Side-chain substitutions in a nanobody designed against SpoVG

The site on bacterial putative septation protein SpoVG poses a problem of mixed chemistry: a helix sets nonpolar side chains among lysines and aspartates, beside a strand and loop. A binder has to cover the nonpolar surface while accommodating charges that are costly to remove from water. All structures and outcomes here come from computational prediction, with no experimental measurement.

Target sequence: MEITDVRVRKLTNTGKMRALVSVTLDDAFVVHDIKVIEGEKGLFIAMPSRKASDGIFRDIAHPINTETRNIMQKLILDSYIKSLDEPDDVVTSSKEAEKVEVLV

Starting nanobody: EVQLVESGGGTVQPGGSLRLSCEVSGTDSFMLSIGWDRQAPGKQRELVATIYFSGEIRYADSVKGRFAISRDKDKNTVYLEMNNLKPEDTAVYYCDVRFYLISGRGLGRSWGQGTQVTVSS

The predicted pose of the binder on its target:
Amino acid sequence: MEITDVRVRKLTNTGKMRALVSVTLDDAFVVHDIKVIEGEKGLFIAMPSRKASDGIFRDIAHPINTETRNIMQKLILDSYIKSLDEPDDVVTSSKEAEKVEVLV
Amino acid sequence: EVQLVESGGGTVQPGGSLRLSCEVSGTDSFMLSIGWDRQAPGKQRELVATIYFSGEIRYADSVKGRFAISRDKDKNTVYLEMNNLKPEDTAVYYCDVRFYLISGRGLGRSWGQGTQVTVSS
């Protein structure tokens, strides 16, 4: 599994959420709504989640091993800091991938 | 702890050249980007050039074609070759590192003490 595209949309609101991120895997599958969040200990990455019936948020998609999690975080944060250094409306990916709106 | 040692600043005439270097050392940190900022008196600090984890390089528009950034991974050192220097390049130049704290899940940033570059006739 290879991360083939990372797209960052900066948010200019006053909340803790700094950016929304989409990650494309193997030029074939995209994960939307990954979040860059400013917490008390600095920035962190939150995977897309849904509130379950017990009131607890659970990730819809997430890395299942430490190596993948670390690589994904590094690439997402790299793309985020690139977006901070660039003018507004700049895509931070080195490759454009056609999105598939329907998921299996 | 990340430590930064800058060198290479000085005074040159317009059209001259300088080479800045920054040696980065530290503990368990992962560098996401390394580069140079500058600040002229009475102005905001601005990004001059940076190298990202991906290998992508960004330059400020005012220095494109005149400045070149490079990195020596063996020595963990970044260089800024400054050519065709102009009076408006006069500023304090800061080595600028952004890193990910593996143990703390945090994003950190450090600047060096700065090195003066003066371009005057």
């Amino acid at each position: 599994m290879e991360i083939t595209d990372v797209r960052v949309r900066k948010l200019t609101n006053t909340g803790k959420m700094r950016a929304l991120v989409s990650v494309t895997l193997d030029d074939a599958f995209v994960v939307h709504d990954i979040k860059v969040i400013e917490g008390e200990k600095g920035l962190f990455i939150a995977m897309p989640s849904r509130k379950a019936s017990d009131g607890i948020f659970r990730d819809i998609a997430h890395p299942i091993n430490t190596e993948t999690r670390n690589i994904m975080q590094k690439l997402i944060l790299d793309s985020y800091i690139k977006s901070l250094d660039e003018p507004d409306d700049v895509v931070t990916s080195s490759k454009e991938a056609e999105k598939v709106e329907v998921l299996v | 702890e990340v430590q930064l040692v800058e060198s290479g600043g000085g005074t040159v005439q317009p059209g001259g050249s300088l080479r800045l270097s920054c040696e980065v050392s530290g503990t368990d940190s992962f560098m996401l980007s390394i580069g140079w900022d500058r600040q002229a008196p009475g102005k905001q600090r601005e990004l001059v050039a940076t190298i990202y984890f991906s290998g992508e390089i960004r330059y400020a528009d005012s220095v494109k074609g005149r400045f070149a950034i490079s990195r020596d991974k063996d020595k963990n050192t970044v260089y800024l070759e400054m050519n065709n220097l102009k009076p408006e390049d006069t500023a304090v130049y800061y080595c600028d590192v952004r890193f990910y704290l593996i143990s703390g899940r945090g994003l950190g940033r450090s600047w060096g003490q700065g090195t003066q570059v003066t371009v005057s006739s």

Numbering is sequential along each chain. Initially, the binder's CDR1 lies against target Lys74 and Leu77, its CDR2 follows the helix to Glu86, and its CDR3 spans from Leu43 to Asp85. Each step makes substitutions in the baseline, the best binder so far.

Step 1 combines E56D, Y100F and G106N. Binder Glu56 forms a salt bridge with target Lys82, Tyr100 touches target Leu77 and hydrogen-bonds to Gln73, and Gly106 grazes target Lys41 and Leu43. The set is predicted to boost binding and becomes the baseline. Asp56 keeps the bridge, Phe100 keeps the leucine contact, and Asn106 has no steady partner. The tyrosine hydroxyl seems dispensable, but the contacts do not explain the gain.

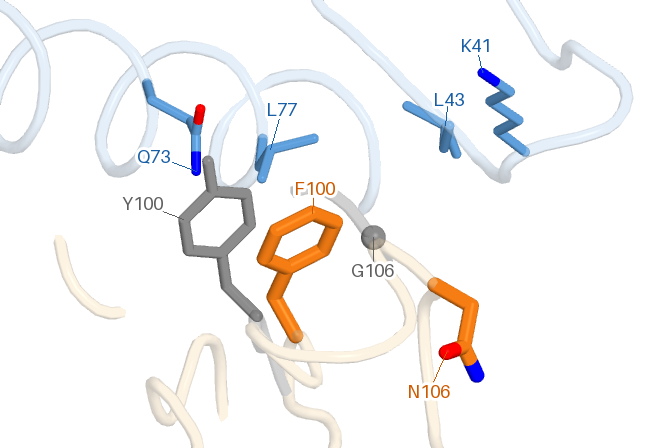
Y100F and G106N near target Lys41, Leu43, Gln73 and Leu77, with old side chains gray, new ones orange and target residues blue. Each close-up shows one of several predicted models, with close polar atoms joined by dashes; some don't hold up in repeat predictions, and the text doesn't count them.

Step 2 makes L32G, G104D and L107K. Binder Leu32 rests against target Leu77 and Ile81, Gly104 skims target Lys41 and Gly42, and Leu107 meets target Leu43 and Tyr80. Predicted binding diminishes, and the baseline stands. The variant cannot be placed reliably, plausibly because both leucines covered nonpolar surface.

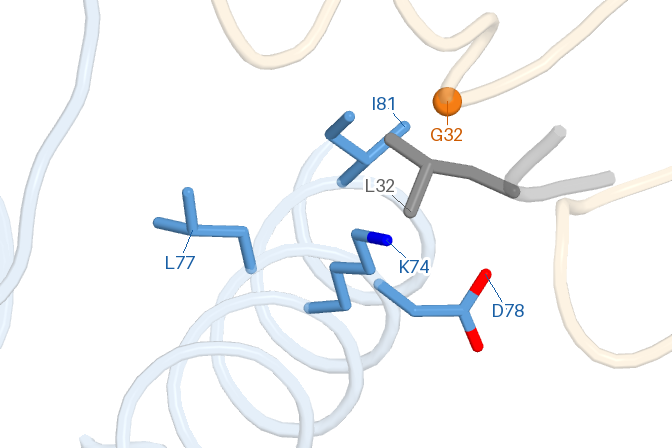
L32G with target Lys74, Leu77, Asp78 and Ile81.

Step 3 introduces S54W, R105P and L107N. Binder Ser54 hydrogen-bonds to target Asp78, Arg105 touches target Phe44 and pairs backbones with Leu43, and Leu107 contacts target Leu43 and Tyr80. These changes are predicted to diminish binding sharply. No dependable complex emerges. Proline's missing amide hydrogen, tryptophan's bulk or the lost leucine could each contribute.

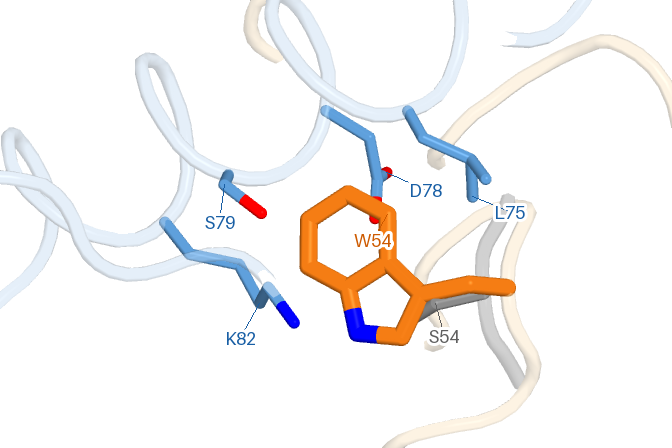
S54W laid onto the earlier pose, with target Leu75, Asp78, Ser79 and Lys82.

Step 4 brings M31I, S54D and S103G. Of the outgoing residues, only Ser54 has a steady partner, target Asp78. The trio is predicted to boost binding and is carried forward. The binder shifts, and Asp54 forms a salt bridge with target Lys82 while framework Leu47 reaches target Asp85. The bridge may outweigh repulsion from nearby Asp78 and a lost backbone hydrogen bond at binder Phe53, though this step isolates no substitution.

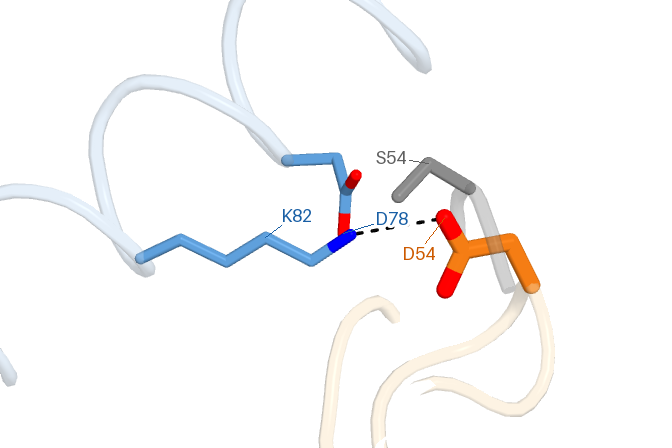
S54D with target Asp78 and Lys82.

Step 5 tests S29F, R105G and N106L. Binder Ser29 has no regular contact, Arg105 lies on target Phe44, and Asn106 touches target Lys41 and hydrogen-bonds to the backbone of Gly42 and Leu43. Diminished binding is predicted. Leu106 meets target Lys41 and Phe44, but its side chain cannot hydrogen-bond, and binder Gly104 loses its bond to target Gln73. These polar losses may explain the decline.

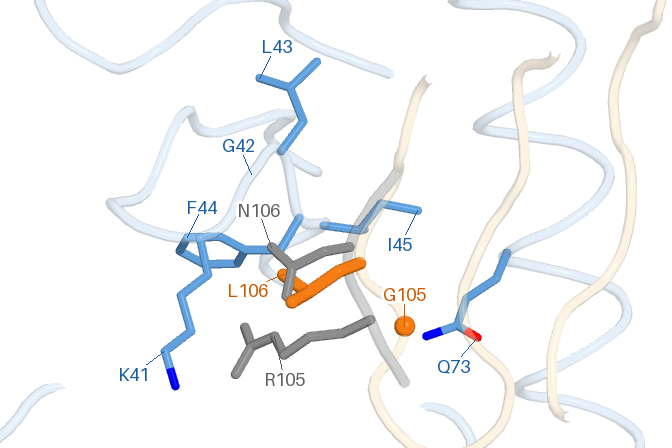
N106L and R105G with target Lys41, Gly42, Leu43, Phe44, Ile45 and Gln73.

Step 6 is G108L alone, at a CDR3 glycine without a steady target contact. It is predicted to boost binding greatly and joins the baseline. Leu108 only brushes target Lys41, but binder Leu32 regains target Ile81 and binder Tyr52 settles against target Asp85, while contacts with target Phe44 and Gly42 lapse. The benefit is probably indirect, perhaps through restricting a flexible loop.

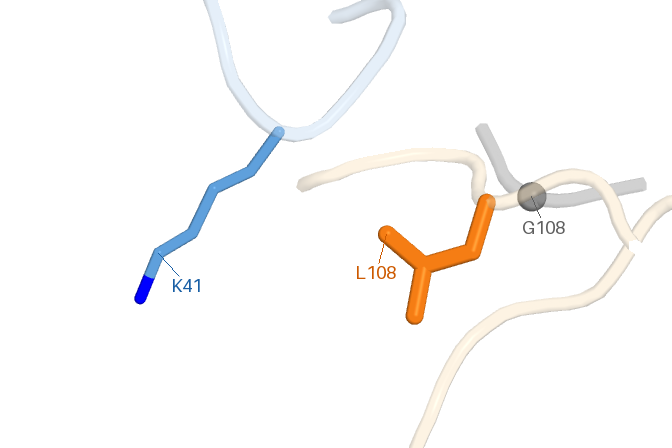
G108L with target Lys41.

Step 7 makes R98N. Binder Arg98 lies along target Ile81 and forms a salt bridge with Asp85. The prediction is for greatly diminished binding. Asn98 still touches Ile81, but the bridge disappears, as does the packing of binder Tyr52 against Asp85. A short, neutral amide apparently cannot replace arginine's reach and charge.

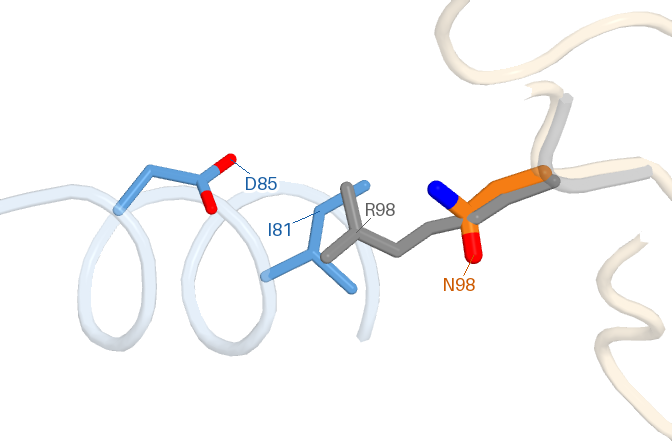
R98N with target Ile81 and Asp85.

Step 8 combines R58K, R98Y and L101G. Binder Arg58 pairs with target Glu86, Arg98 engages target Ile81 and Asp85, and Leu101 has no lasting contact. Together they are predicted to diminish binding severely. Lys58 preserves its salt bridge, whereas Tyr98 retains only Ile81, again suggesting that the charge pair with Asp85 matters.

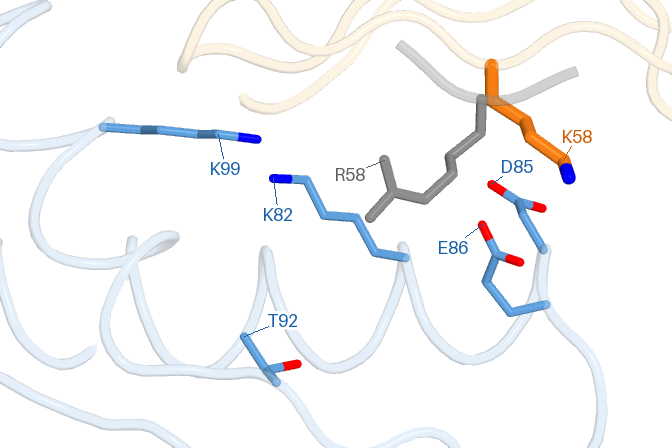
R58K with target Lys82, Asp85 and Glu86.

Step 9 introduces F30Q, R98K and L108P. Binder Phe30 leans on target Lys74, Arg98 bridges to target Asp85, and Leu108 grazes target Lys41. Modelled binding diminishes steeply, with no trustworthy arrangement of the chains. Keeping a positive charge at position 98 does not suffice here, though either accompanying substitution could be responsible.

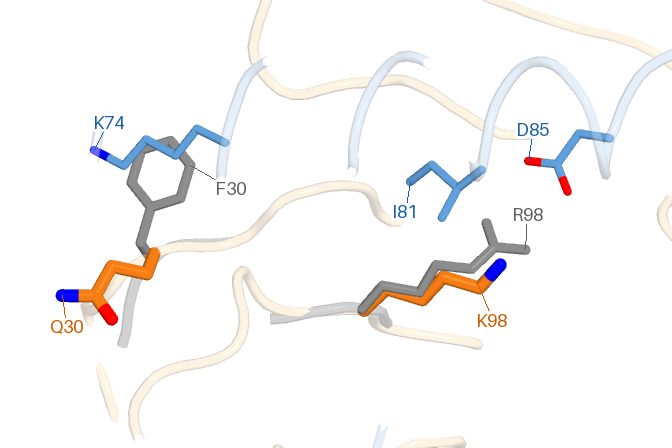
F30Q and R98K laid onto the earlier pose, with target Lys74, Ile81 and Asp85.

Step 10 makes R58K, R98Y and F99Y. The two binder arginines pair with target Glu86 and Asp85, respectively, and Phe99 has no steady partner. This set is predicted to diminish binding markedly. Lys58 holds Glu86, Tyr99 adds no contact, and Tyr98 lacks the Asp85 bridge, the likeliest cause given step 7.

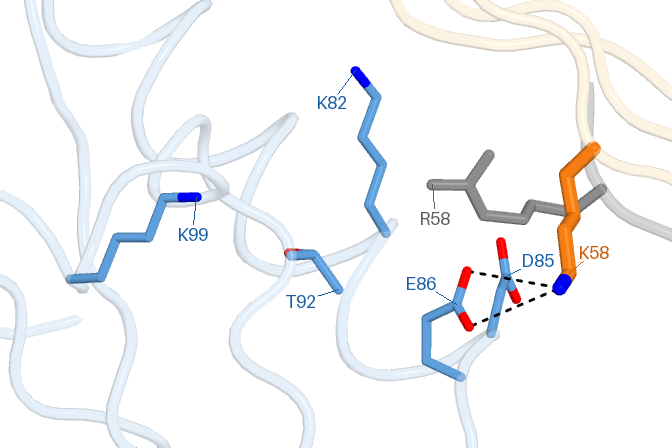
R58K beside target Lys82, Asp85 and Glu86.

Step 11 is the reversion D54S. Binder Asp54 sits near target Asp78 and pairs with Lys82. Restoring serine is predicted to diminish binding greatly. Ser54 offers Lys82 only a hydrogen bond, and binder Phe100 and Leu107 both lose target Leu77. The carboxylate may therefore help seat the wider interface, despite its like-charged neighbor.

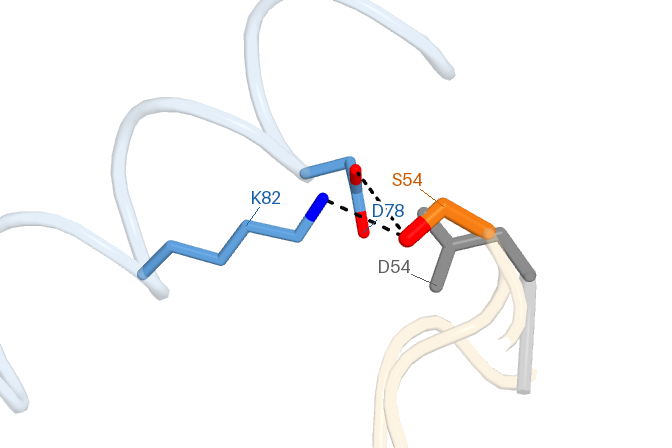
D54S with target Asp78 and Lys82.

Step 12 tests F53Y, R105P and L108P. Binder Phe53 lies against target Leu75 and Asp78, while Arg105 and Leu108 make glancing contacts, including target Leu43 and Lys41, respectively. Predicted binding is much diminished, and the binder's placement becomes uncertain. Two prolines may distort CDR3, or the added hydroxyl may be costly to bury.

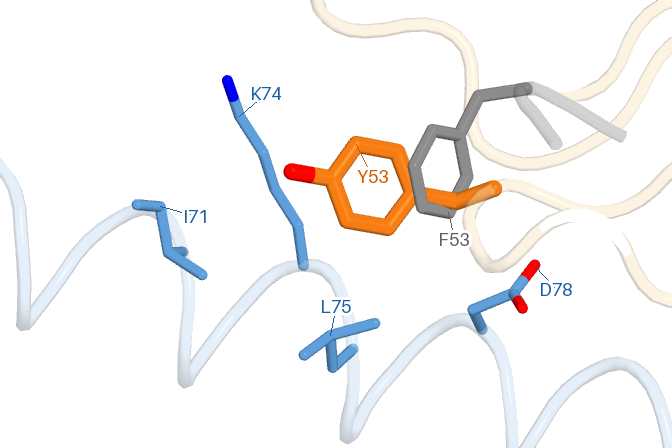
F53Y with target Ile71, Lys74, Leu75 and Asp78.

Step 13 combines D54E, R58W and R98F, at residues that form salt bridges with target Lys82, Glu86 and Asp85, respectively. The combination is predicted to diminish binding strongly. No reliable structure results, plausibly because neutral rings replace two cations facing the acidic end of the site.

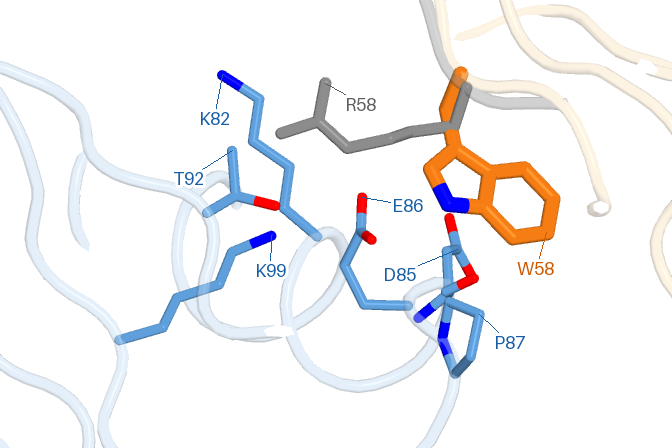
R58W laid onto the earlier pose, with target Lys82, Asp85, Glu86 and Pro87.

Step 14 brings R58K, N106A and L108P. Binder Arg58 pairs with target Glu86, while Asn106 and, faintly, Leu108 touch target Lys41. Binding is predicted to diminish substantially. Ala106 pairs backbones with target Leu43 and touches Leu77, but the binder shifts: its Arg98 loses the Asp85 bridge, and its Leu32 and Tyr52 leave target Ile81. A reshaped CDR3 may be displacing these contacts.

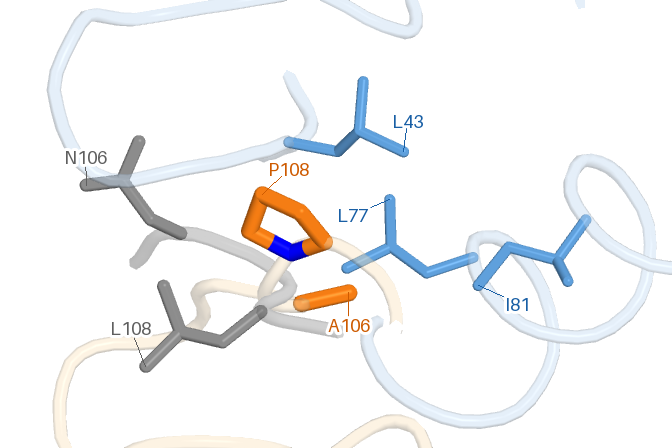
N106A and L108P, with the old binder laid onto the new pose beside target Leu43, Leu77 and Ile81.

Step 15 isolates R58K, at the arginine paired with target Glu86. Predicted binding is essentially unchanged, and the baseline keeps arginine. Lys58 merely skirts target Asp85, Glu86 and Pro87. This bridge thus seems to contribute little, which points to the other substitutions in steps 8, 10 and 14.

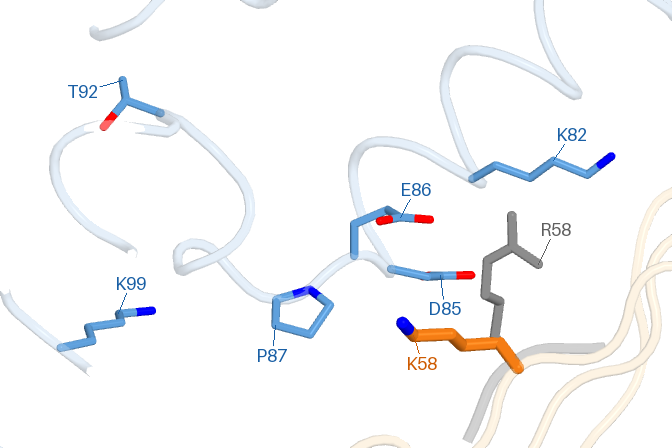
R58K with target Asp85, Glu86 and Pro87.

Step 16 makes F53G, D54S and F100I. Binder Phe53 covers target Leu75 and Asp78, Asp54 pairs with target Lys82, and Phe100 spans target Gln73, Lys74 and Leu77. The changes are predicted to diminish binding heavily. Gly53 scarcely reaches Asp78, Ser54 hydrogen-bonds to Lys82, and Ile100 misses Lys74. Lost aromatic surface may contribute, but D54S alone already carries a large penalty.

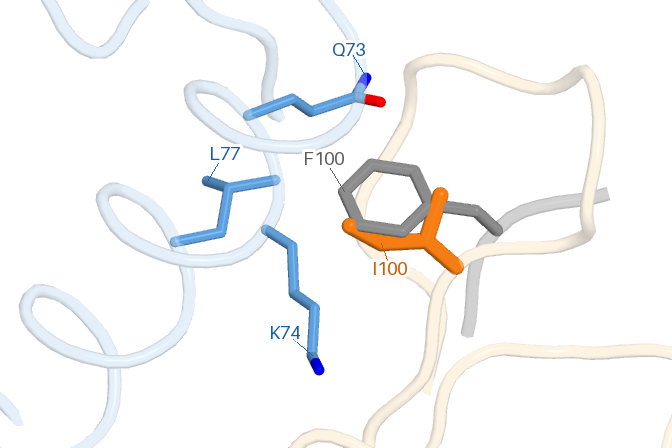
F100I with target Gln73, Lys74 and Leu77.

The best design is the baseline from step 6, carrying M31I, S54D, E56D, Y100F, S103G, G106N and G108L. It is predicted to bind far better than the starting nanobody, with a confidently modelled interface.

Final sequence: EVQLVESGGGTVQPGGSLRLSCEVSGTDSFILSIGWDRQAPGKQRELVATIYFDGDIRYADSVKGRFAISRDKDKNTVYLEMNNLKPEDTAVYYCDVRFFLIGGRNLLRSWGQGTQVTVSS

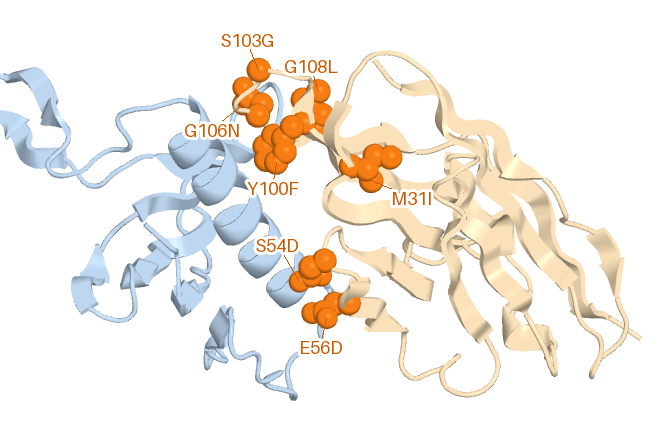
The final complex, with the target pale blue, the binder pale orange and side chains that differ from the start as orange spheres.

The predictions favor a nonpolar center bordered by matched charges. The clearest preferences are binder Arg98, whose long cationic side chain crosses target Ile81 to Asp85, binder Asp54 opposite target Lys82, and leucine over glycine at binder position 108. Binder Asp56 also pairs with Lys82, and position 58 accepts arginine or lysine.

With less direct support, the predictions favor hydrophobic or aromatic side chains at binder positions 30, 32, 52, 53 and 100 along the target helix, Leu107 against target Leu43 and Leu77, and Asn106 beside target Lys41. They disfavor neutral replacements at binder positions 54 and 98 and, on the evidence of combined substitutions only, stripping the hydrophobic contacts or placing proline at 105 or 108.